# Nanobody substitutions at a charged strand surface of a cupin

A protein surface rich in glutamate and arginine is well served by water, and a binder that covers it must replace the hydrogen bonds it displaces. This is the problem posed by a site on a cupin from Alphaproteobacteria, where strands and loops mix charged side chains with a few hydrophobic ones. The binder is a nanobody. All structures here are models, and every gain or loss of binding is computed rather than measured.

Target sequence: MTVFNYDSEQGHGVAISSPNIKGHIVVLPEKGDATDWHKYGAGETYVVTAMTRFPFRREVRREDGTVEVEEYDLAAGSTIKRSGPFEHRVINLSDETVVFGKRS

Starting nanobody: EVQLLESGGGEVQPGGSLRLSCAASGFTFSRSFMSWYRQAPGKQREWVSTINDLGNPSYAESVKGRFTISRDNAKNTLYLQMSSLRAEDTAVYYCAKLQPIRVGRIYILIIGGYWGQGTLVTVKP

Folding the sequences together gives this model.
Amino acid sequence: MTVFNYDSEQGHGVAISSPNIKGHIVVLPEKGDATDWHKYGAGETYVVTAMTRFPFRREVRREDGTVEVEEYDLAAGSTIKRSGPFEHRVINLSDETVVFGKRS
Amino acid sequence: EVQLLESGGGEVQPGGSLRLSCAASGFTFSRSFMSWYRQAPGKQREWVSTINDLGNPSYAESVKGRFTISRDNAKNTLYLQMSSLRAEDTAVYYCAKLQPIRVGRIYILIIGGYWGQGTLVTVKP
């Protein structure tokens, strides 16, 4: 098991590498904390795993300033699979720290 | 009735700074996504920046790192702090309220029919 600290466009976190964990972990400590805007290309697929209860807003933007808004409340252990293309960010809607993993 | 009044424009030297304000009334400001747009002479209006109801900003690539959008919900006022201004930033700047359109289970936030008269920013050559 290898542990290292990192800052990323999608939040601050601790990356954990082991046979059972692929990808990285995102931590959003407070309500309103958000990942940076980030893009996924056509055919890019990833899986999000809620490691805590994960009430969040997803904002998907277009270059003309319009925004699509989706809101979810995932139980810990839940997963979501997504495929691009889009540019989006994820925002913590809870008063508690949210932790989720992302892997491709 | 939605009213938006921009102010703070003027002339500035290259590399200079200006702070734009937008006084808002006639709607629940604190629950609205607010945006700045700009229009240079002979050009189409372009998006500059948006701030959501939680205070999270978003910026067009051409202004990222130089402009800062903010809001004061107690004063119903939207701001745009502009720095490192360049000749290509010369434009009339407009404040806009994004209007939600519900599409199934999602909202699409688009420019409504309301924005103000604009405020002119001129960056001298």

Each trial applies substitutions to the incumbent, the best design so far. Cupin residues are always marked as the target's; all others belong to the nanobody.

## CDR3 and the target strand

Trial 1 makes Y107I in CDR3, where the tyrosine forms a backbone-to-backbone hydrogen bond with target V69. Computed binding goes down, and the variant has no reliable modelled pose. Isoleucine offers the same backbone groups, so that bond alone does not explain the loss.

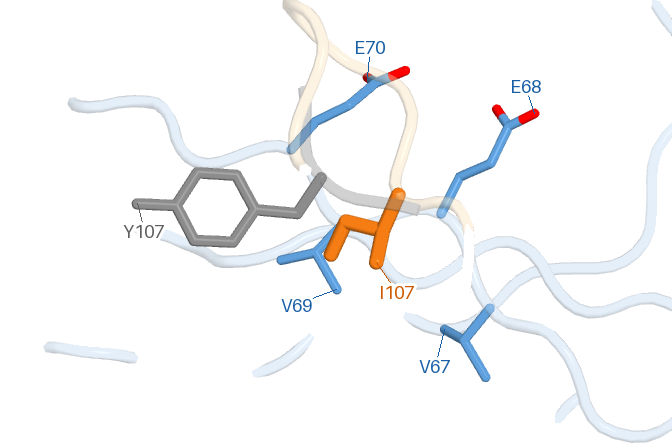
Y107I overlaid on the incumbent's pose, with the old side chain gray, the new one orange and target V67 to E70 blue. Each close-up shows one of several predicted models, with close polar atoms joined by dashes; some don't hold up in repeat predictions, and the text doesn't count them.

Trial 2 combines I106Y, Y107D and I108L. I106 rests against target E68 and E70, Y107 pairs with target V69, and I108 grazes target V67 and E68. Computed binding falls sharply. An aspartate near these glutamates may be repelled, though the trial cannot separate the substitutions.

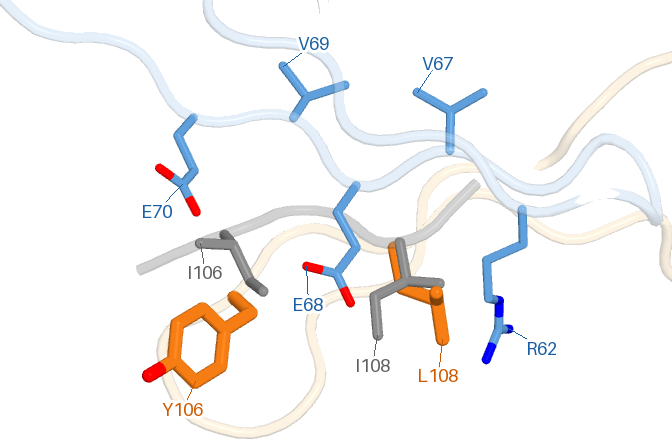
I106Y and I108L overlaid near target R62 and V67 to E70.

In trial 3, Q99E changes a CDR3 residue with no lasting target contact. The result is lower computed binding. No lost contact accounts for it, although extra negative charge may be unwelcome near an acidic surface.

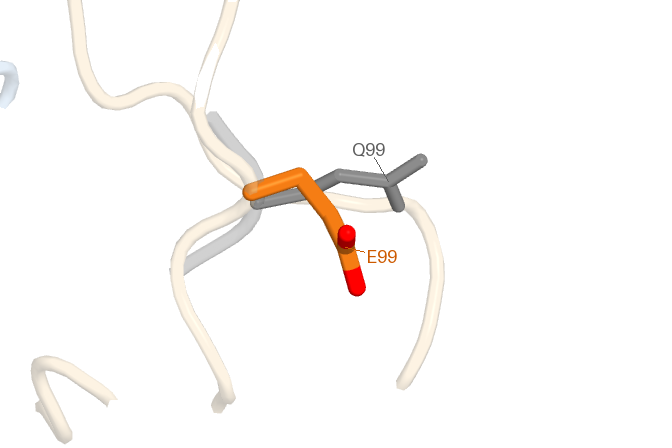
Q99E, with no target residue near enough to draw.

## CDR2 and CDR3 across the site

Trial 4 places P57D and Y59D in CDR2. The P57 backbone hydrogen-bonds to target R89, and Y59 brushes target R61. Computed binding goes down steeply. Nearby arginines do not guarantee salt bridges, and losing the rigid proline may loosen the backbone that meets target R89.

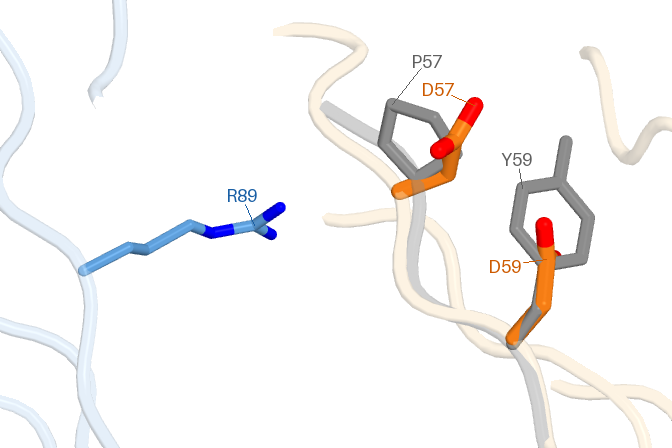
P57D and Y59D overlaid near target R89.

Trial 5 tests I108L alone, at the residue that skims target V67 and E68. Computed binding drops a long way, so this substitution could account for much of the loss in trial 2. With so little direct contact, the likely cause is shape: β-branched isoleucine favors an extended strand more than leucine does.

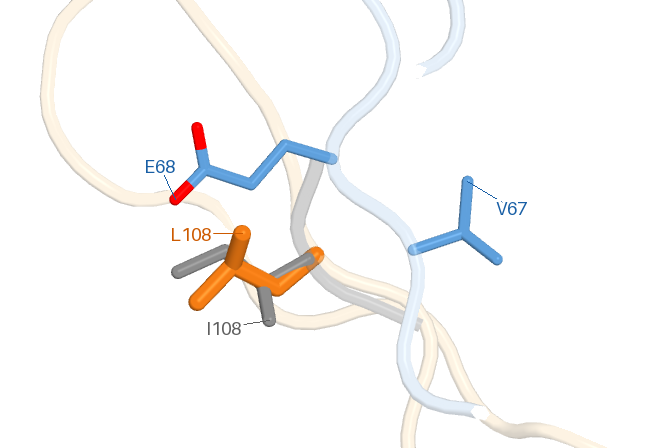
I108L overlaid beside target V67 and E68.

Trial 6 pairs D53W in CDR2 with L98T in CDR3. D53 forms a salt bridge with target R57, while L98 hardly reaches target G65. Computed binding declines. Tryptophan cannot preserve the charge pair, a plausible cost, though L98T may contribute.

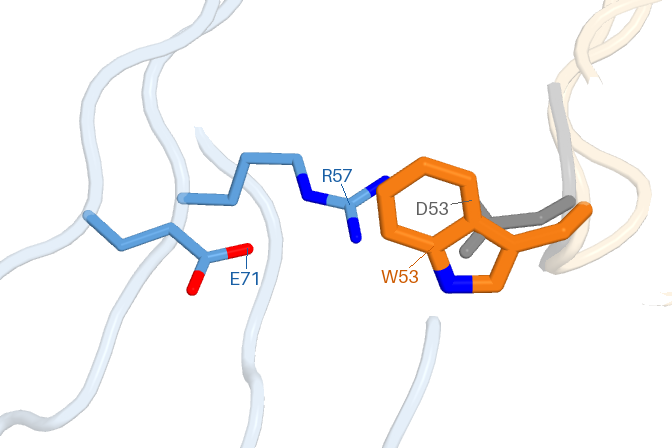
D53W overlaid near target R57 and E71.

Trial 7 introduces N52H and L98Y. N52 donates a hydrogen bond to target E59, and L98 sits at the margin by target G65. A large fall in computed binding follows. Both replacements are bulkier and may crowd the interface, but no dependable pose is available to confirm this.

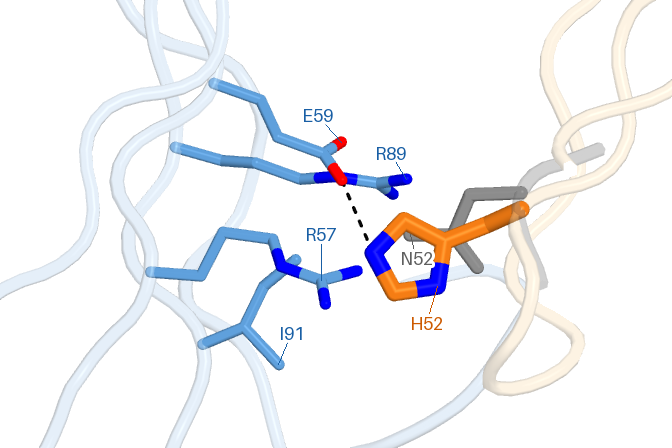
N52H among target R57, E59, R89 and I91.

Trial 8 makes N56D. The asparagine hydrogen-bonds to the backbone of target G32, and its own backbone bonds to target R89. Computed binding goes down markedly. Aspartate has nearly the same shape but lacks the amide NH₂, suggesting that donation to the target G32 carbonyl matters.

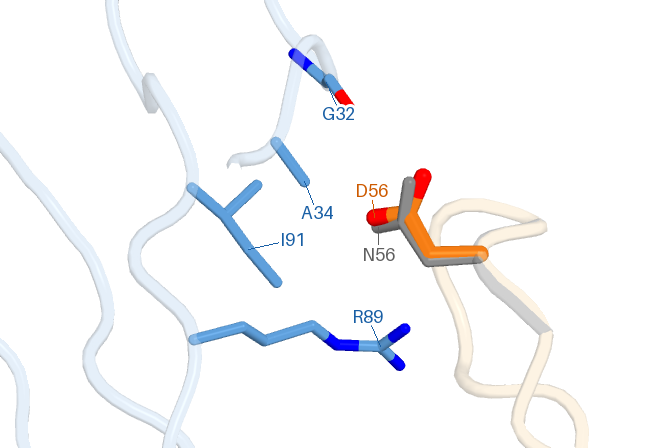
N56D overlaid near target G32, A34, R89 and I91.

Trial 9 brings together L54V, Y107L and L109F. L54 lightly contacts target R57, I91 and L93. The backbones of Y107 and L109 pair with target V69 and V67 respectively, and L109 also leans on target V69. Computed binding is much reduced. Altered packing along the paired strand is one possibility, but no single substitution can be blamed.

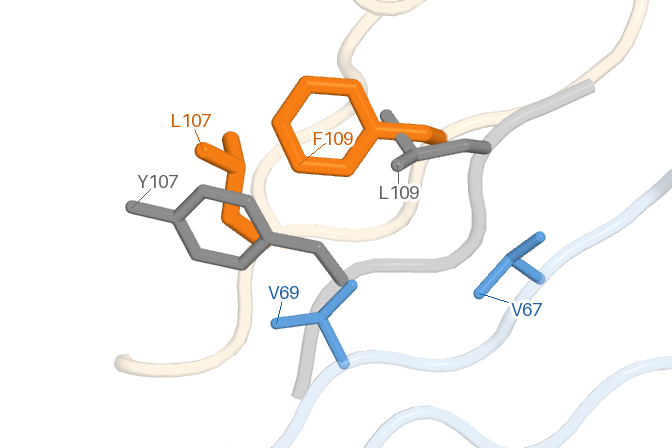
L109F and Y107L overlaid beside target V67 and V69.

## CDR1 and CDR3 around target V69

Trial 10 repeats Y107L and L109F on the paired strand and adds F33M in CDR1, where the phenylalanine lies against target E59 and V69. Again computed binding falls heavily. The CDR3 substitutions shared with trial 9 may be responsible, though losing the ring at 33 could also hurt.

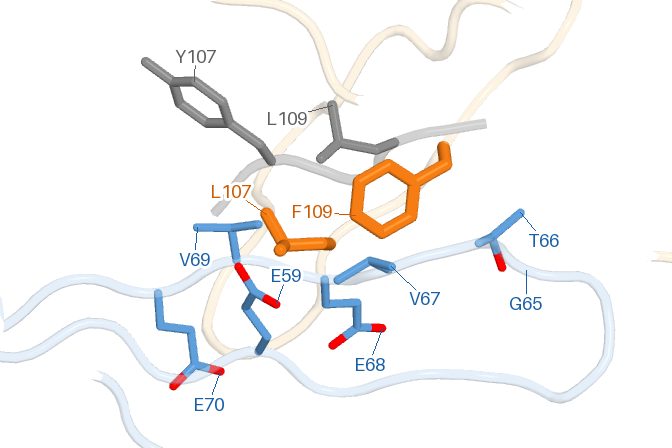
L109F and Y107L overlaid near target E59 and G65 to E70.

Trial 11 combines F33Y, N56D and Y107R. These alter the ring on target E59 and V69, the amide bonded to target G32, and the residue paired with target V69. Computed binding goes up, and all three substitutions enter the incumbent.

Y33 keeps the ring's packing and adds hydrogen bonds to target R57 and E59. D56 retains only the backbone bond to target R89, and R107 makes just glancing contact with target E68 and V69. Elsewhere, L54 settles against target G32 and I106 leaves target E68. Since the other substituted positions lose contacts, the new hydroxyl is a plausible source of the gain, although this trial does not isolate it.

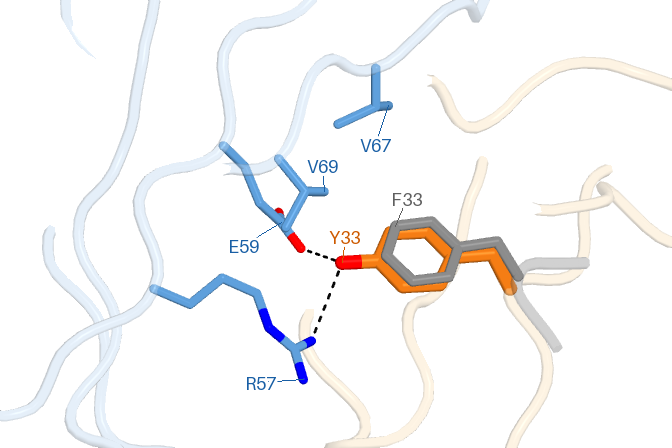
F33Y with target R57, E59, V67 and V69.

Trial 12 makes R107I and L109Y. In this incumbent both old residues are only loosely engaged, R107 with target E68 and V69, and L109 with target T66 and V67. Computed binding rises, and the pair is carried forward.

The backbones of I107 and Y109 now bond to those of target V69 and V67 respectively, and the Y109 ring covers target V69. I108 gains packing against target E68, and the G55 backbone bonds to target Q10. Together the substitutions appear to reseat CDR3 along the strand. Isoleucine at 107 lowers computed binding in trial 1, but here it replaces arginine and has different neighbors, so it need not be better than tyrosine.

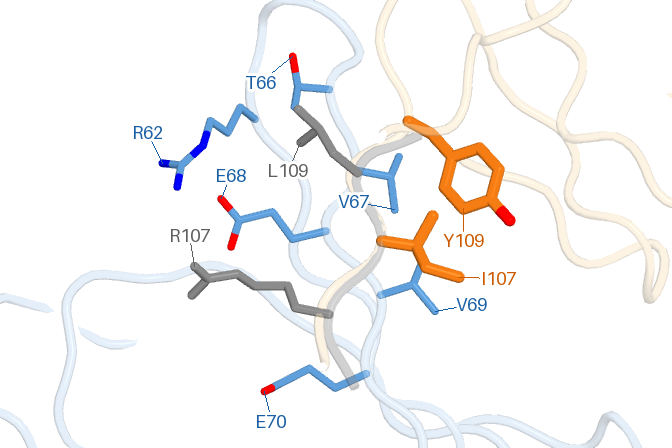
L109Y and R107I alongside target R62 and T66 to E70.

## Polar and aromatic contacts across the CDRs

Trial 13 tries D56Y, where the aspartate holds target R89 through its backbone. Computed binding goes down. Y56 keeps that bond, adds one to the target G32 backbone, and spreads over target Q10, G32, A34 and I91. Y33 also reaches target V67, while I110 loses target T66. The richer contacts do not explain the decline; fitting a large ring here may carry a cost of its own.

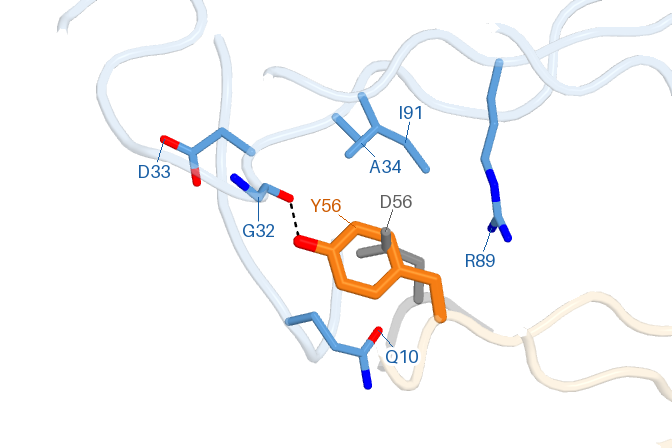
D56Y among target Q10, G32, A34, R89 and I91.

Trial 14 makes Y33F, removing the hydroxyl that bonds to target R57 and E59 while keeping the ring that lies on target E59 and V69. Computed binding plunges, and the model finds no settled pose. This isolates the hydroxyl and supports its role in trial 11: it probably satisfies charged groups that a bare ring only shields from water.

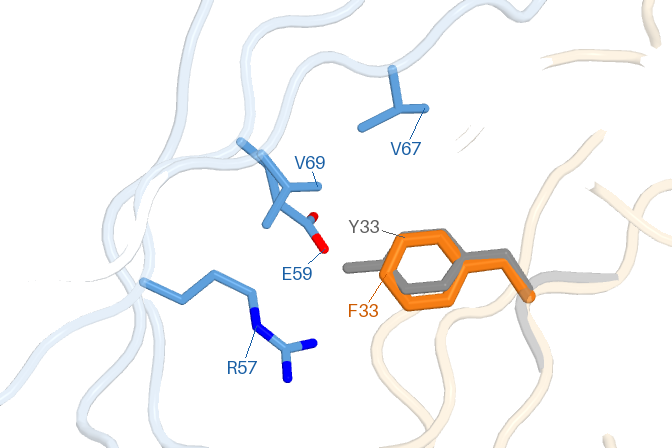
Y33F overlaid near target R57, E59, V67 and V69.

Trial 15 couples P57I with R105Y. The P57 backbone bonds to target R89, while R105 in CDR3 bonds to the backbone of target E71 and lies against target Y72. The loss of computed binding is large. Either the proline's constraint or the arginine's reach and positive charge could be what is missed.

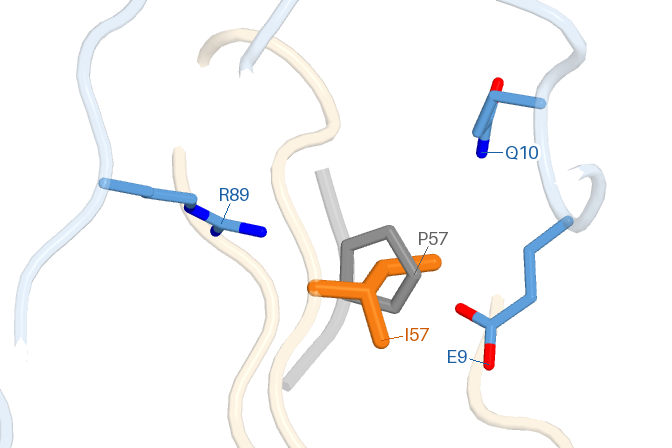
P57I overlaid near target E9, Q10 and R89.

In trial 16, Y109N replaces the residue that pairs with target V67 and covers target V69. Computed binding goes far down. A short polar side chain is probably a poor cover for the valine, even though its backbone could still pair.

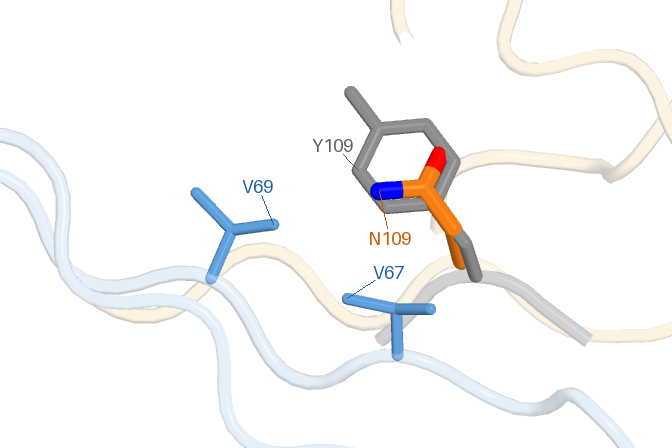
Y109N beside target V67 and V69.

Trial 17 changes CDR2 with N52D, L54D and S58G. N52 bonds to target E59, and L54 skirts target G32, R57, I91 and L93. S58 sits against target W37 and bonds to target R61. Computed binding drops severely. D52 would face a like charge at target E59, D54 would bring charge near hydrophobic residues, and G58 lacks the serine hydroxyl; any of these may contribute.

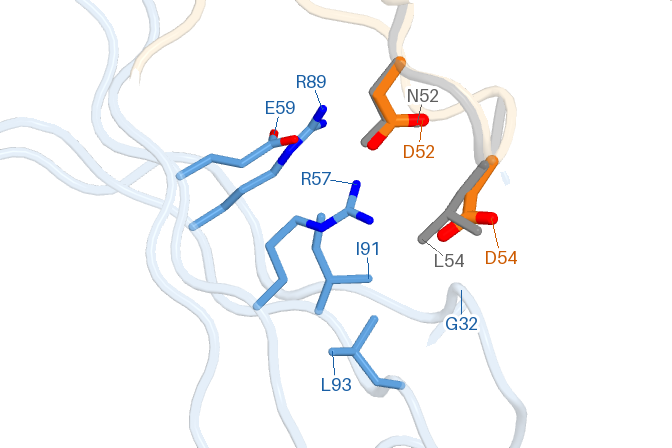
N52D and L54D overlaid among target G32, R57, E59, R89, I91 and L93.

Trial 18 makes Y109F, taking the hydroxyl off the ring that rests on target V69. Computed binding decreases greatly. Yet F109 keeps both that packing and the backbone bond to target V67, and the only contact lost is between the G55 backbone and target Q10. The hydroxyl seems to matter, perhaps for the nanobody's overall seating, but the local contacts do not show why.

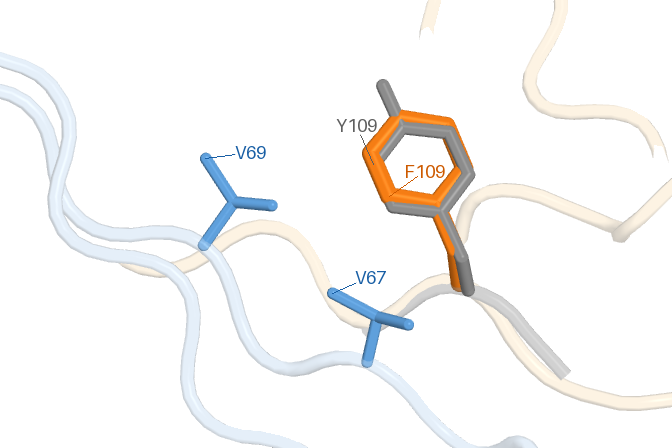
Y109F beside target V67 and V69.

Trial 19 applies D56N to the aspartate whose backbone bonds to target R89. Computed binding goes up, and the variant becomes the incumbent. N56 preserves that bond, adds hydrogen bonds to target Q10 and the target G32 backbone, and nestles against target I91. As in trial 13, Y33 gains target V67 and I110 loses target T66, so those shifts do not distinguish the outcomes. Together with trial 8, this suggests that the position prefers a compact, neutral hydrogen-bond donor.

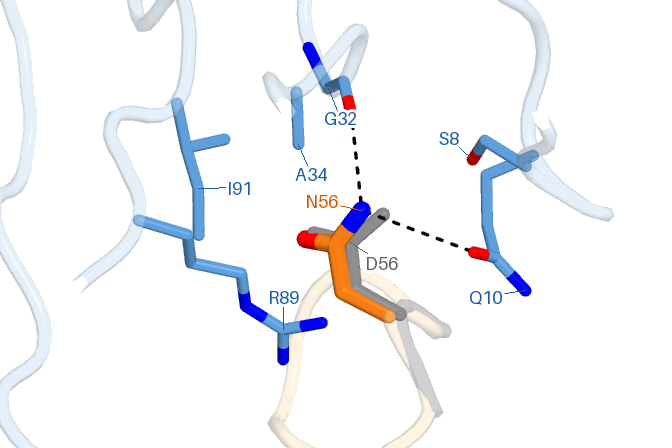
D56N among target S8, Q10, G32, A34, R89 and I91.

## The whole interface

The design from trial 19 ranks best overall, with computed binding far above that of the start. It differs from the start by F33Y, Y107I and L109Y, position 56 having returned to asparagine.

Final nanobody: EVQLLESGGGEVQPGGSLRLSCAASGFTFSRSYMSWYRQAPGKQREWVSTINDLGNPSYAESVKGRFTISRDNAKNTLYLQMSSLRAEDTAVYYCAKLQPIRVGRIIIYIIGGYWGQGTLVTVKP

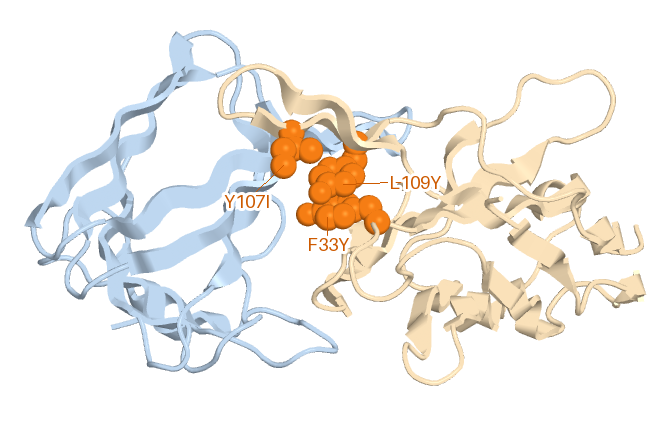
The final complex, with the target pale blue, the nanobody pale orange and the side chains of F33Y, Y107I and L109Y as orange spheres.

The predictions favor a binder that pairs CDR3 with the target's strand and supplies polar partners for the charges beside it. The clearest preferences are tyrosine at 33, to cover target V69 while bonding to target R57 and E59; tyrosine at 109, where neither phenylalanine nor asparagine suffices; and asparagine at 56, to donate to the target G32 backbone. Positions 107 and 109 carry the backbone pairing, and between them isoleucine is favored over leucine at 108.

Other contacts are supported by the model and by combined substitutions only: N52 with target E59, D53 with target R57, P57 with target R89, S58 with target W37 and R61, and R105, which in the final design forms a salt bridge with target E70. Framework residues Y37 and W47 meet the target around D64 and are untested.

The predictions argue against adding carboxylates near the target's acids or backbone carbonyls, putting bulky rings in place of the small polar residues of CDR2, and removing the hydroxyl at 33 or 109.